Side-chain swaps in a minibinder for a CENP-V/GFA domain

How does a small protein grip a surface where charges, exposed backbone and nonpolar patches lie side by side? Polar groups that give up water need new partners, while nonpolar ones need a matching shape. That is the problem posed by our target, a CENP-V/GFA domain-containing protein from leotiomyceta.

Target sequence: MSSGHCLCGGVKVEVSGDPVAVVLRYCLDCRKTSGSTHGLNWVVPGDLVQLEGPSKTFTKLSKAGNPVTNTFCPTCGTTVFRDGPAAPGIKFVKAGIFDGPELLATIKPQGEIFVSRRPVWMSPIEGASQKKEMME

Starting binder, 68 residues: GKREIVNRFIEAIETYDSDLKKEVFREAGGDAEFMFDLLAEWVKENGLDDDDFELMQASVLLIKYQLN

Predicted starting complex, target first:
Amino acid sequence: MSSGHCLCGGVKVEVSGDPVAVVLRYCLDCRKTSGSTHGLNWVVPGDLVQLEGPSKTFTKLSKAGNPVTNTFCPTCGTTVFRDGPAAPGIKFVKAGIFDGPELLATIKPQGEIFVSRRPVWMSPIEGASQKKEMME
Amino acid sequence: GKREIVNRFIEAIETYDSDLKKEVFREAGGDAEFMFDLLAEWVKENGLDDDDFELMQASVLLIKYQLN
Repeated sequence: MSSGHCLCGGVKVEVSGDPVAVVLRYCLDCRKTSGSTHGLNWVVPGDLVQLEGPSKTFTKLSKAGNPVTNTFCPTCGTTVFRDGPAAPGIKFVKAGIFDGPELLATIKPQGEIFVSRRPVWMSPIEGASQKKEMME
Repeated sequence: GKREIVNRFIEAIETYDSDLKKEVFREAGGDAEFMFDLLAEWVKENGLDDDDFELMQASVLLIKYQLN
């Protein structure tokens, strides 16, 4: 069981199992939703994710026209996860919301995605797979 | 070949056919990294974006999870 919350504590997320993957994504939308150079995502079966509290959503269409929905706290702005019907049964949980010290020790990504967008001053994570994306 | 594998996986996504996804994943040797590489190339060839790749990648991960 992994528990996290938004900055103000009003929106809570519990994950009752292990993610199927932990990935860093350097995509532009991930930068905006995380307020960082990247997003750190737990890829989680959606039936393991419990959401509590007064959240709101924002939906944007992908290039292919697929809806991608961001769930966030409207009070403090923290994004807690993303999902969409084109990947049914999956939630992309923002791992930075988790407080447990064990998670800090085990939150190592197995992969980095959109690495062509990684800032030149950042080094690849040792042992993680490296996936490019054609955003040239 | 590789083209048939990726085309059939995309078809399975578009038609919401989880049995076809599993079938194609097994034909690819159960190799998620191989599927990620094929899907990344598909995204590039079709001018699609980061969210499209993320959704496709998640489909592979879920199928791998369900088959284990």

All structures and binding effects here are model predictions, so experiments might tell a different story. The binder meets the target mainly through its fourth helix and the preceding loop, with helix 3 at the margin. Every swap is in the binder, and target residues are labelled as such. Each mutant is built on and compared with the reference, the best design so far.

Loop residue Gly47 grazes target Lys63. What happens when Gly47Ile gives it a branched side chain?

Result: The swap is predicted to be neutral and is not kept. Ile47 hydrogen bonds to target Lys63 through its backbone, but the added bond brings no evident advantage.

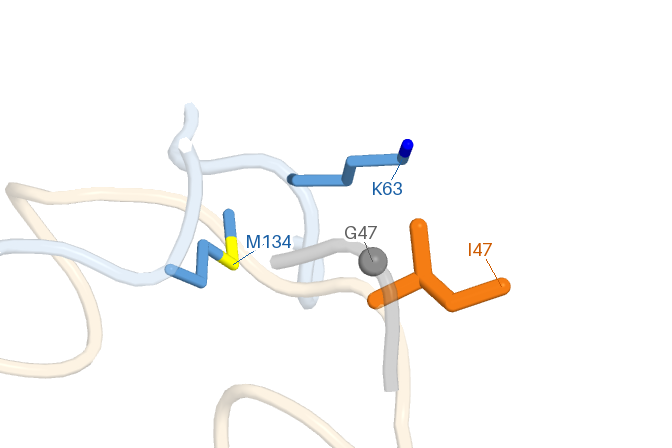
Gly47Ile near target Lys63 and Met134, with the old side chain gray, the new one orange and target residues blue, as in all close-ups. The close-ups each come from a single predicted structure, whose polar contacts are dashed; the description keeps to bonds found in a majority of the models.

Lys44, in helix 3, lightly touches target Glu133 and Met134. How does the shorter, uncharged Lys44Asn fare?

Result: It comes out level, and the reference stands. Asn44 settles against target Met134, while binder Asp52 loses its hydrogen bond to the backbone of target Lys63. Gain and loss may cancel.

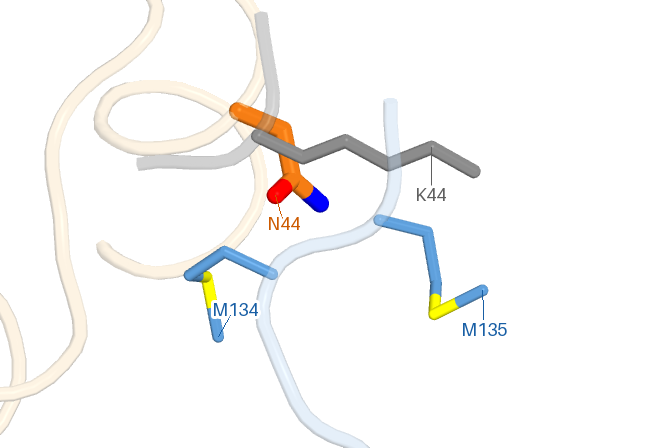
Lys44Asn beside target Met134 and Met135.

In helix 4, Leu55 rests against target Ala86 and Ala87. What does Leu55Val do?

Result: The predicted effect is negative, so leucine stays. The mutant cannot be placed reliably on the target, leaving no contacts to inspect. Valine may fall short of the alanines, and branching next to the backbone generally suits helices less well.

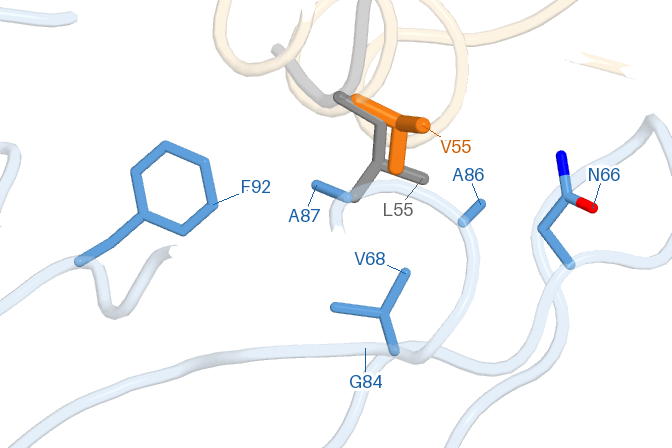
Leu55Val among target Asn66, Ala86, Ala87 and Phe92.

A turn further on, Ala58 sits against target Ile90 and Phe92. What comes of adding nonpolar bulk with Ala58Ile?

Result: This mutant comes out behind in the prediction, with no dependable bound arrangement, and is dropped. Alanine probably fills the available space already, so isoleucine would push the helix away.

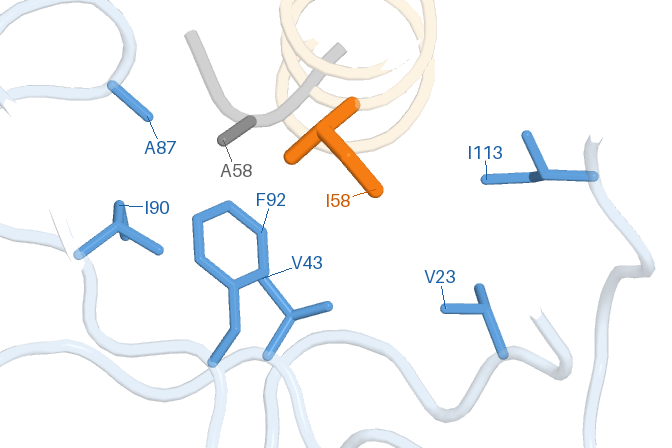
Ala58Ile facing target Val43, Ile90 and Phe92.

Asp49, in the loop, lies against target Ser62 and Lys63 and hydrogen bonds to that lysine's backbone. What should we expect from Asp49Val?

Result: It is predicted to be strongly deleterious, and aspartate stays. The binder's position becomes uncertain. Valine's side chain cannot hydrogen bond, so the loop plausibly loses a polar anchor.

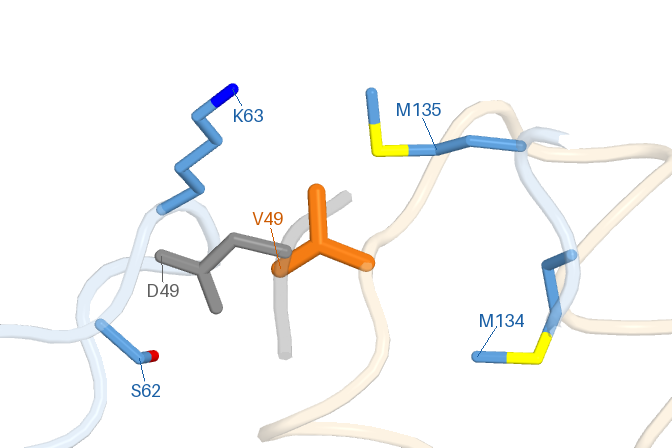
Asp49Val beside target Ser62 and Lys63.

Return to Lys44 and its glancing contact with target Glu133 and Met134. Does reversing its charge with Lys44Glu matter?

Result: The prediction hardly moves, and lysine is retained. Glu44 only brushes target Met134. Meanwhile, target Arg25 gains a salt bridge from binder Asp50 and loses a hydrogen bond from binder Gln57. With positive, neutral and negative side chains faring alike, position 44 seems indifferent to charge.

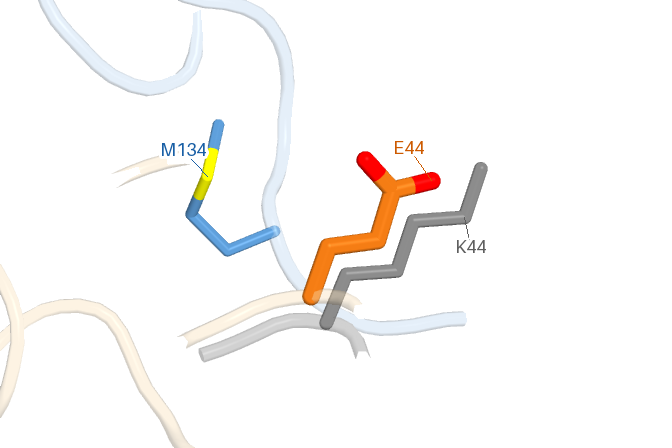
Lys44Glu next to target Met134.

Thr15, in helix 1, has no lasting contact with the target. What follows when Thr15Ser removes a methyl group?

Result: The predicted effect is neutral, and the swap is set aside. Serine makes no steady contact either, which probably explains the indifference.

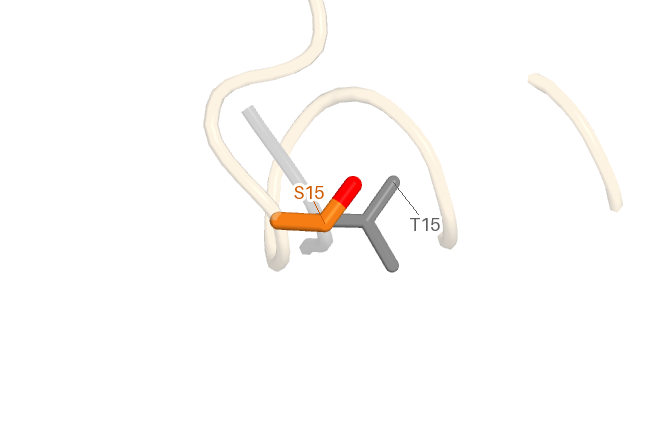
Thr15Ser, with no target residue near enough to draw.

In helix 4, Asp51 touches target Val68 and forms a salt bridge with target Arg82, close to the like charge of target Asp29. Binder Gln57 hydrogen bonds to target Arg25. How does Asp51Gln/Gln57Ile compare?

Result: The pair comes out behind and is discarded, yielding no trustworthy placement. Glutamine may be too long for position 51, or isoleucine may sit poorly by the arginine. This mutant cannot separate the two.

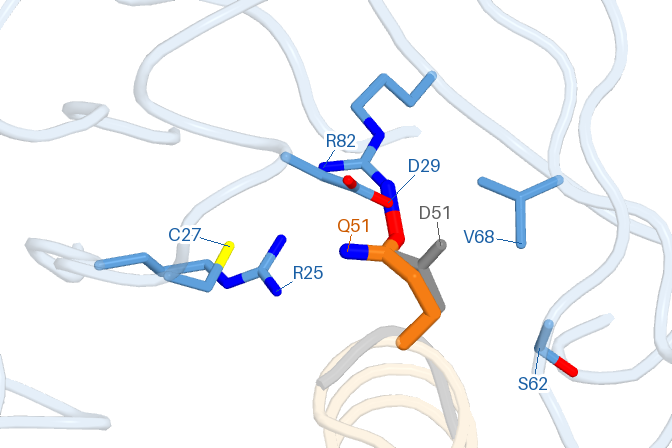
Asp51Gln among target Asp29, Ser62, Val68 and Arg82.

Suppose Asp51, between target Asp29 and Arg82, keeps its size and loses its charge. What does Asp51Asn do?

Result: The modelled interface improves, and this mutant becomes the reference. Asn51 hydrogen bonds to both target Asp29 and Arg82 and nestles against target Ser62 and Val68. An amide can both donate and accept hydrogen bonds, so it likely removes the repulsion while satisfying neighbours of opposite charge. That appears worth more than the lost salt bridge.

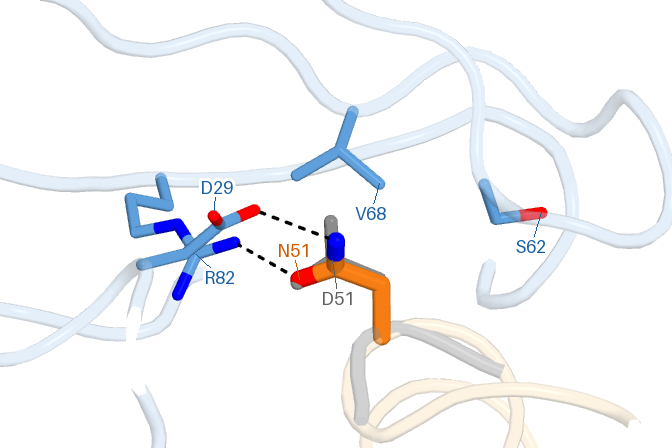
Asp51Asn with target Asp29, Ser62, Val68 and Arg82.

Gln57 hydrogen bonds to target Arg25, and further along helix 4, Leu62 covers target Gly89 and Ile90. Where does Gln57Thr/Leu62Tyr land?

Result: It comes out ahead in the prediction, and both swaps join the reference. Thr57 scarcely reaches the arginine, Tyr62 covers the same residues as leucine did, and binder Ser59 gains a hydrogen bond to the backbone of target Ala86. A flat ring may suit the surface exposed by glycine, but neither swap can claim the credit alone.

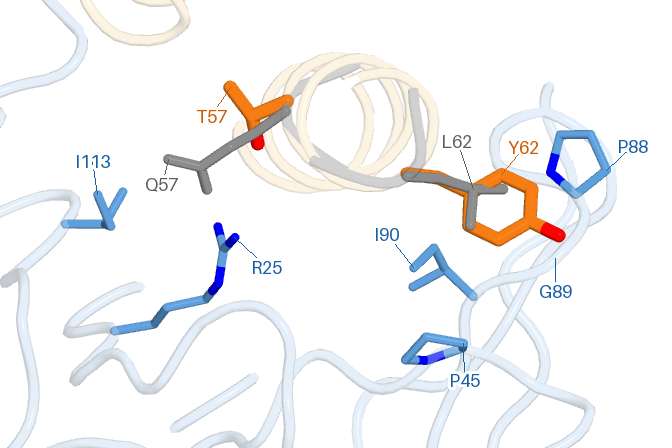
Gln57Thr/Leu62Tyr with target Arg25, Gly89 and Ile90.

Near the start of helix 4, Asp52 hydrogen bonds to target Ser62 and the backbone of target Lys63 and Ala64, lying against that alanine. What about Asp52Trp?

Result: The predicted effect is strongly negative, and the swap is rejected. No reliable complex emerges. A bulky indole probably neither fits this polar niche nor replaces the carboxylate as a hydrogen bond acceptor.

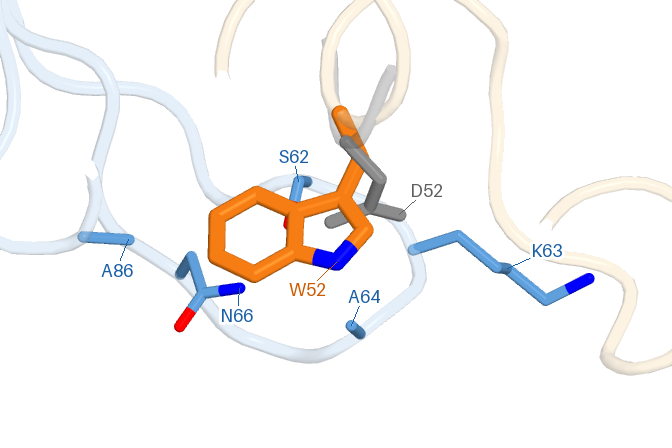
Asp52Trp, overlaid on the reference pose, by target Ser62, Lys63 and Ala64.

Asp37, in helix 3, forms a salt bridge with target Lys131. How does the acid-to-amide swap Asp37Asn play out here?

Result: It is predicted to be neutral, leaving the reference unchanged. Asn37 keeps only a faint contact with the lysine. The bridge may contribute little because water competes for charges at an interface's edge.

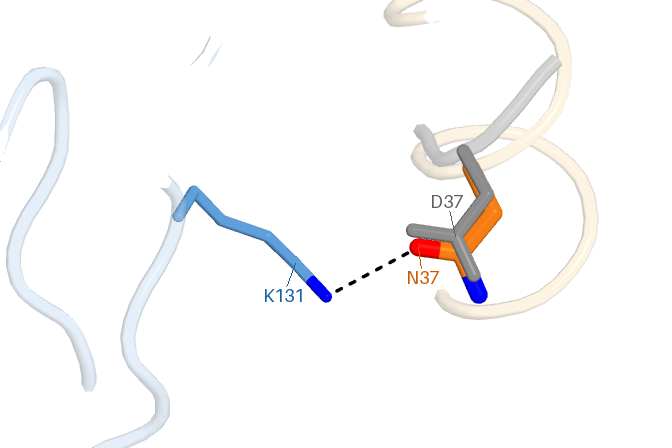
Asp37Asn opposite target Lys131.

Glu41 in helix 3 skims target Met135, while Asp50, opening helix 4, leans on target Cys27 and Phe114. What if Glu41Leu/Asp50Thr removes both acids?

Result: The modelled interface holds level, and neither swap is kept. Leu41 has no persistent partner, while Thr50 preserves aspartate's contacts and adds target Met134. Neither charge looks essential, though opposing effects could be hidden.

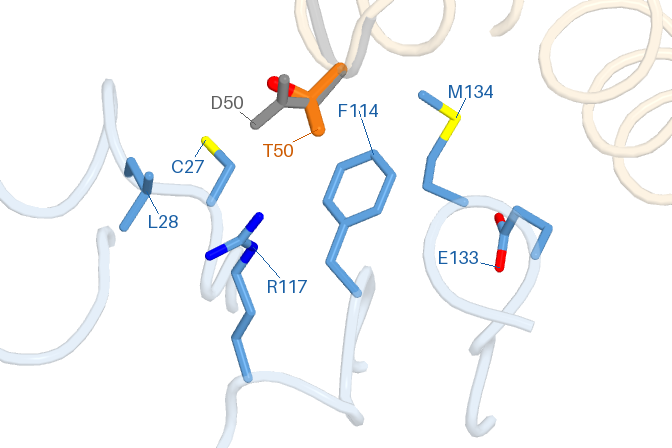
Asp50Thr near target Cys27, Phe114 and Met134.

Asp49 still lies against target Ser62 and Lys63, bonded to the latter's backbone. What does an aromatic ring with a hydroxyl do there, in Asp49Tyr?

Result: This mutant falls far behind in the prediction and is dropped, its placement unresolved. Since valine and tyrosine both fare so poorly, the loop probably depends on aspartate's short reach, its charge, or both.

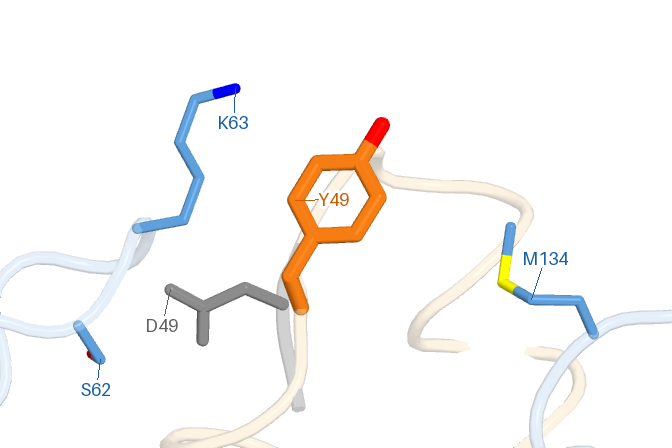
Asp49Tyr, overlaid on the reference pose, near target Ser62, Lys63 and Met134.

Asp50 touches target Cys27 and Phe114, and Asp52 bonds to the target stretch from Ser62 to Ala64. What is the effect of enlarging both with Asp50His/Asp52Glu?

Result: The modelled interface deteriorates, so both aspartates stay. His50 keeps the old contacts and adds a hydrogen bond to target Asp29. Glu52 bonds to target Ser62, Asn66 and the Ala64 backbone, but not the Lys63 backbone. Binder Asp49 loses contact with target Ser62, although binder Gly47 and Leu61 gain contacts with target Lys63 and Val20, respectively. The longer glutamate may disturb the loop's fit, but histidine could share the blame.

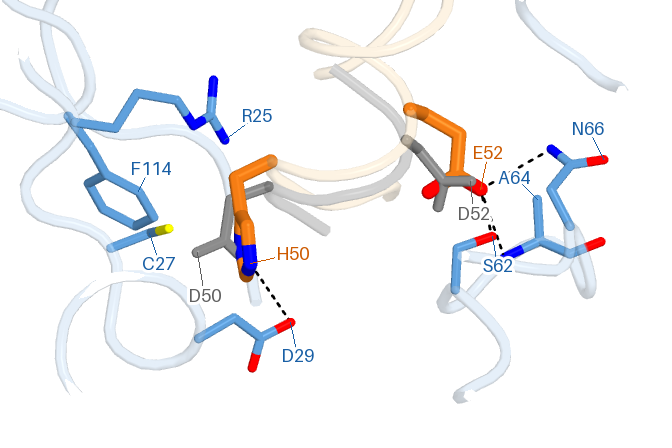
Asp50His/Asp52Glu among target Cys27, Asp29, Ser62, Ala64 and Asn66.

Leu61, late in helix 4, fits against target Ala21 and Val43. Does moving its branch point with Leu61Ile make a difference?

Result: The swap is predicted to be deleterious and is not adopted. Ile61 meets target Val20 instead, and binder Ala58 loses target Ile90, though the backbone of binder Gly47 gains a bond to target Lys63. The helix seems to sit differently, suggesting that shape matters even at equal size.

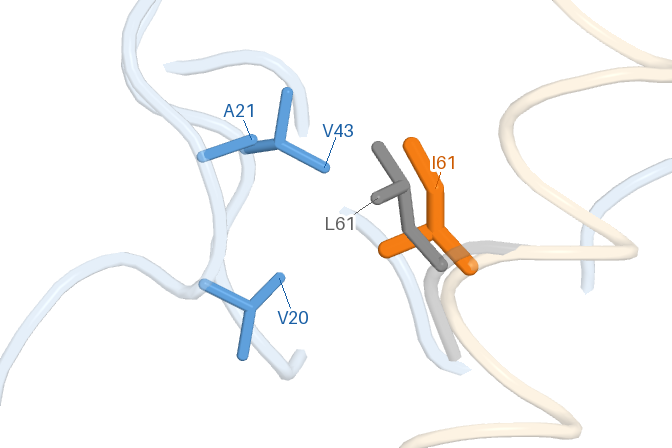
Leu61Ile beside target Val20, Ala21 and Val43.

Gly47 has only a slight contact with target Lys63, while Tyr62 lies over target Gly89 and Ile90. What happens with Gly47Tyr/Tyr62Ser?

Result: The predicted effect is negative, and the reference holds. The Tyr47 backbone bonds to target Lys63, while Ser62 bonds to the backbone of target Pro88 and still touches target Ile90. Binder Leu67 picks up target Pro45 and Ile90, but binder Leu55, Leu61 and Tyr65 lose target Ala87, Ala21 and Pro45, respectively. Since Gly47Ile was neutral, lost bulk at position 62 is the likelier cause, though it is not isolated.

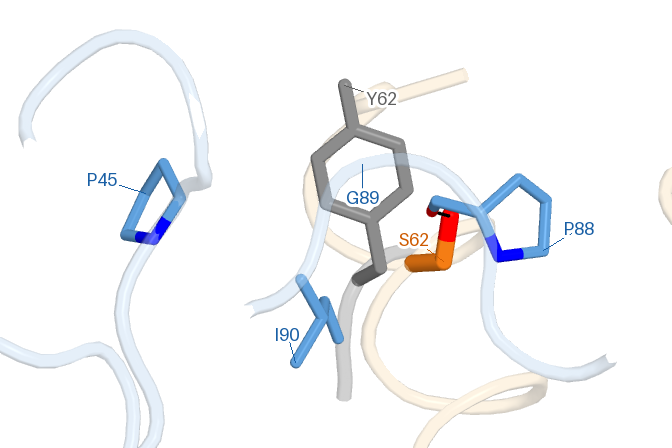
Tyr62Ser with target Pro45, Pro88, Gly89 and Ile90.

Ser59, midway along helix 4, hydrogen bonds to the backbone of target Ala86. How does Ser59Asn fare?

Result: It is predicted to be beneficial and becomes the reference. Asn59 keeps that bond, and binder Leu55 now also contacts target Asn66. The longer amide may span the gap more comfortably, letting the neighbouring turn settle.

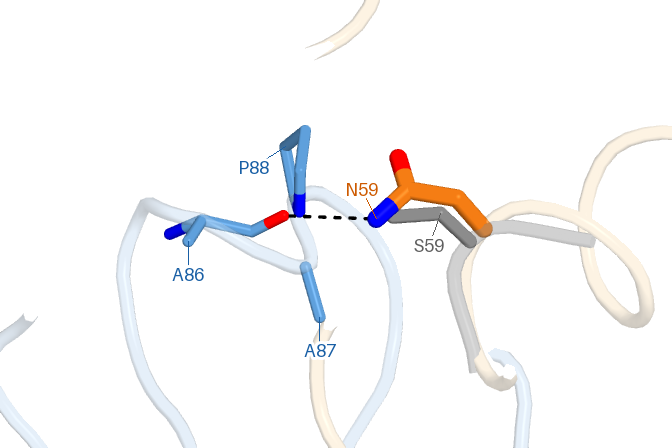
Ser59Asn alongside target Ala86, Ala87 and Pro88.

In this reference, Glu33 of helix 3 just brushes target Ser129. What does Glu33Tyr bring?

Result: The mutant comes out level and is not carried forward. Tyr33 rests against target Ser129 and Lys131, while binder Leu55 loses target Asn66. A gain at the margin may be offset nearer the centre.

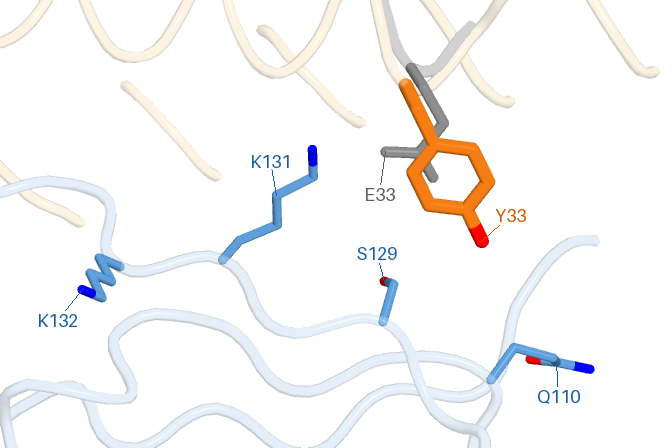
Glu33Tyr near target Ser129 and Lys131.

The best design overall carries Asp51Asn/Gln57Thr/Ser59Asn/Leu62Tyr. It comes out far ahead of the start in the prediction, and its interface is modelled with confidence.

Final sequence: GKREIVNRFIEAIETYDSDLKKEVFREAGGDAEFMFDLLAEWVKENGLDDNDFELMTANVLYIKYQLN

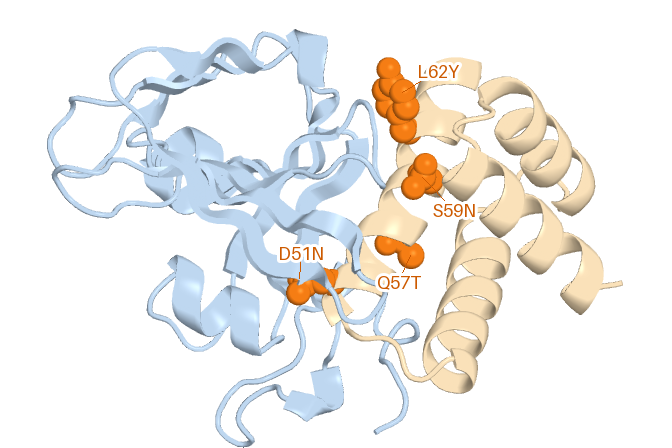
The final complex, target pale blue and binder pale orange, with side chains that differ from the start as orange spheres.

What, then, does this target want? Where the loop enters helix 4, the predictions favor short polar side chains: aspartates at binder positions 49 and 52 for the target stretch from Ser62 to Ala64, and asparagine at 51 between target Asp29 and Arg82. Binder Glu54 pairs with target Arg25 and Arg82, and binder Phe53 and Tyr65 cover nonpolar surface, though these were never swapped.

Along the helix, the predictions favor leucines at 55 and 61, a small alanine at 58, asparagine at 59 for the backbone of target Ala86, and tyrosine at 62 together with threonine at 57. The swaps tried in helix 3 make little difference. The predictions argue against hydrophobic or aromatic replacements at 49 and 52, against side chains branched next to the backbone at 55, 58 and 61, and probably against shrinking position 62.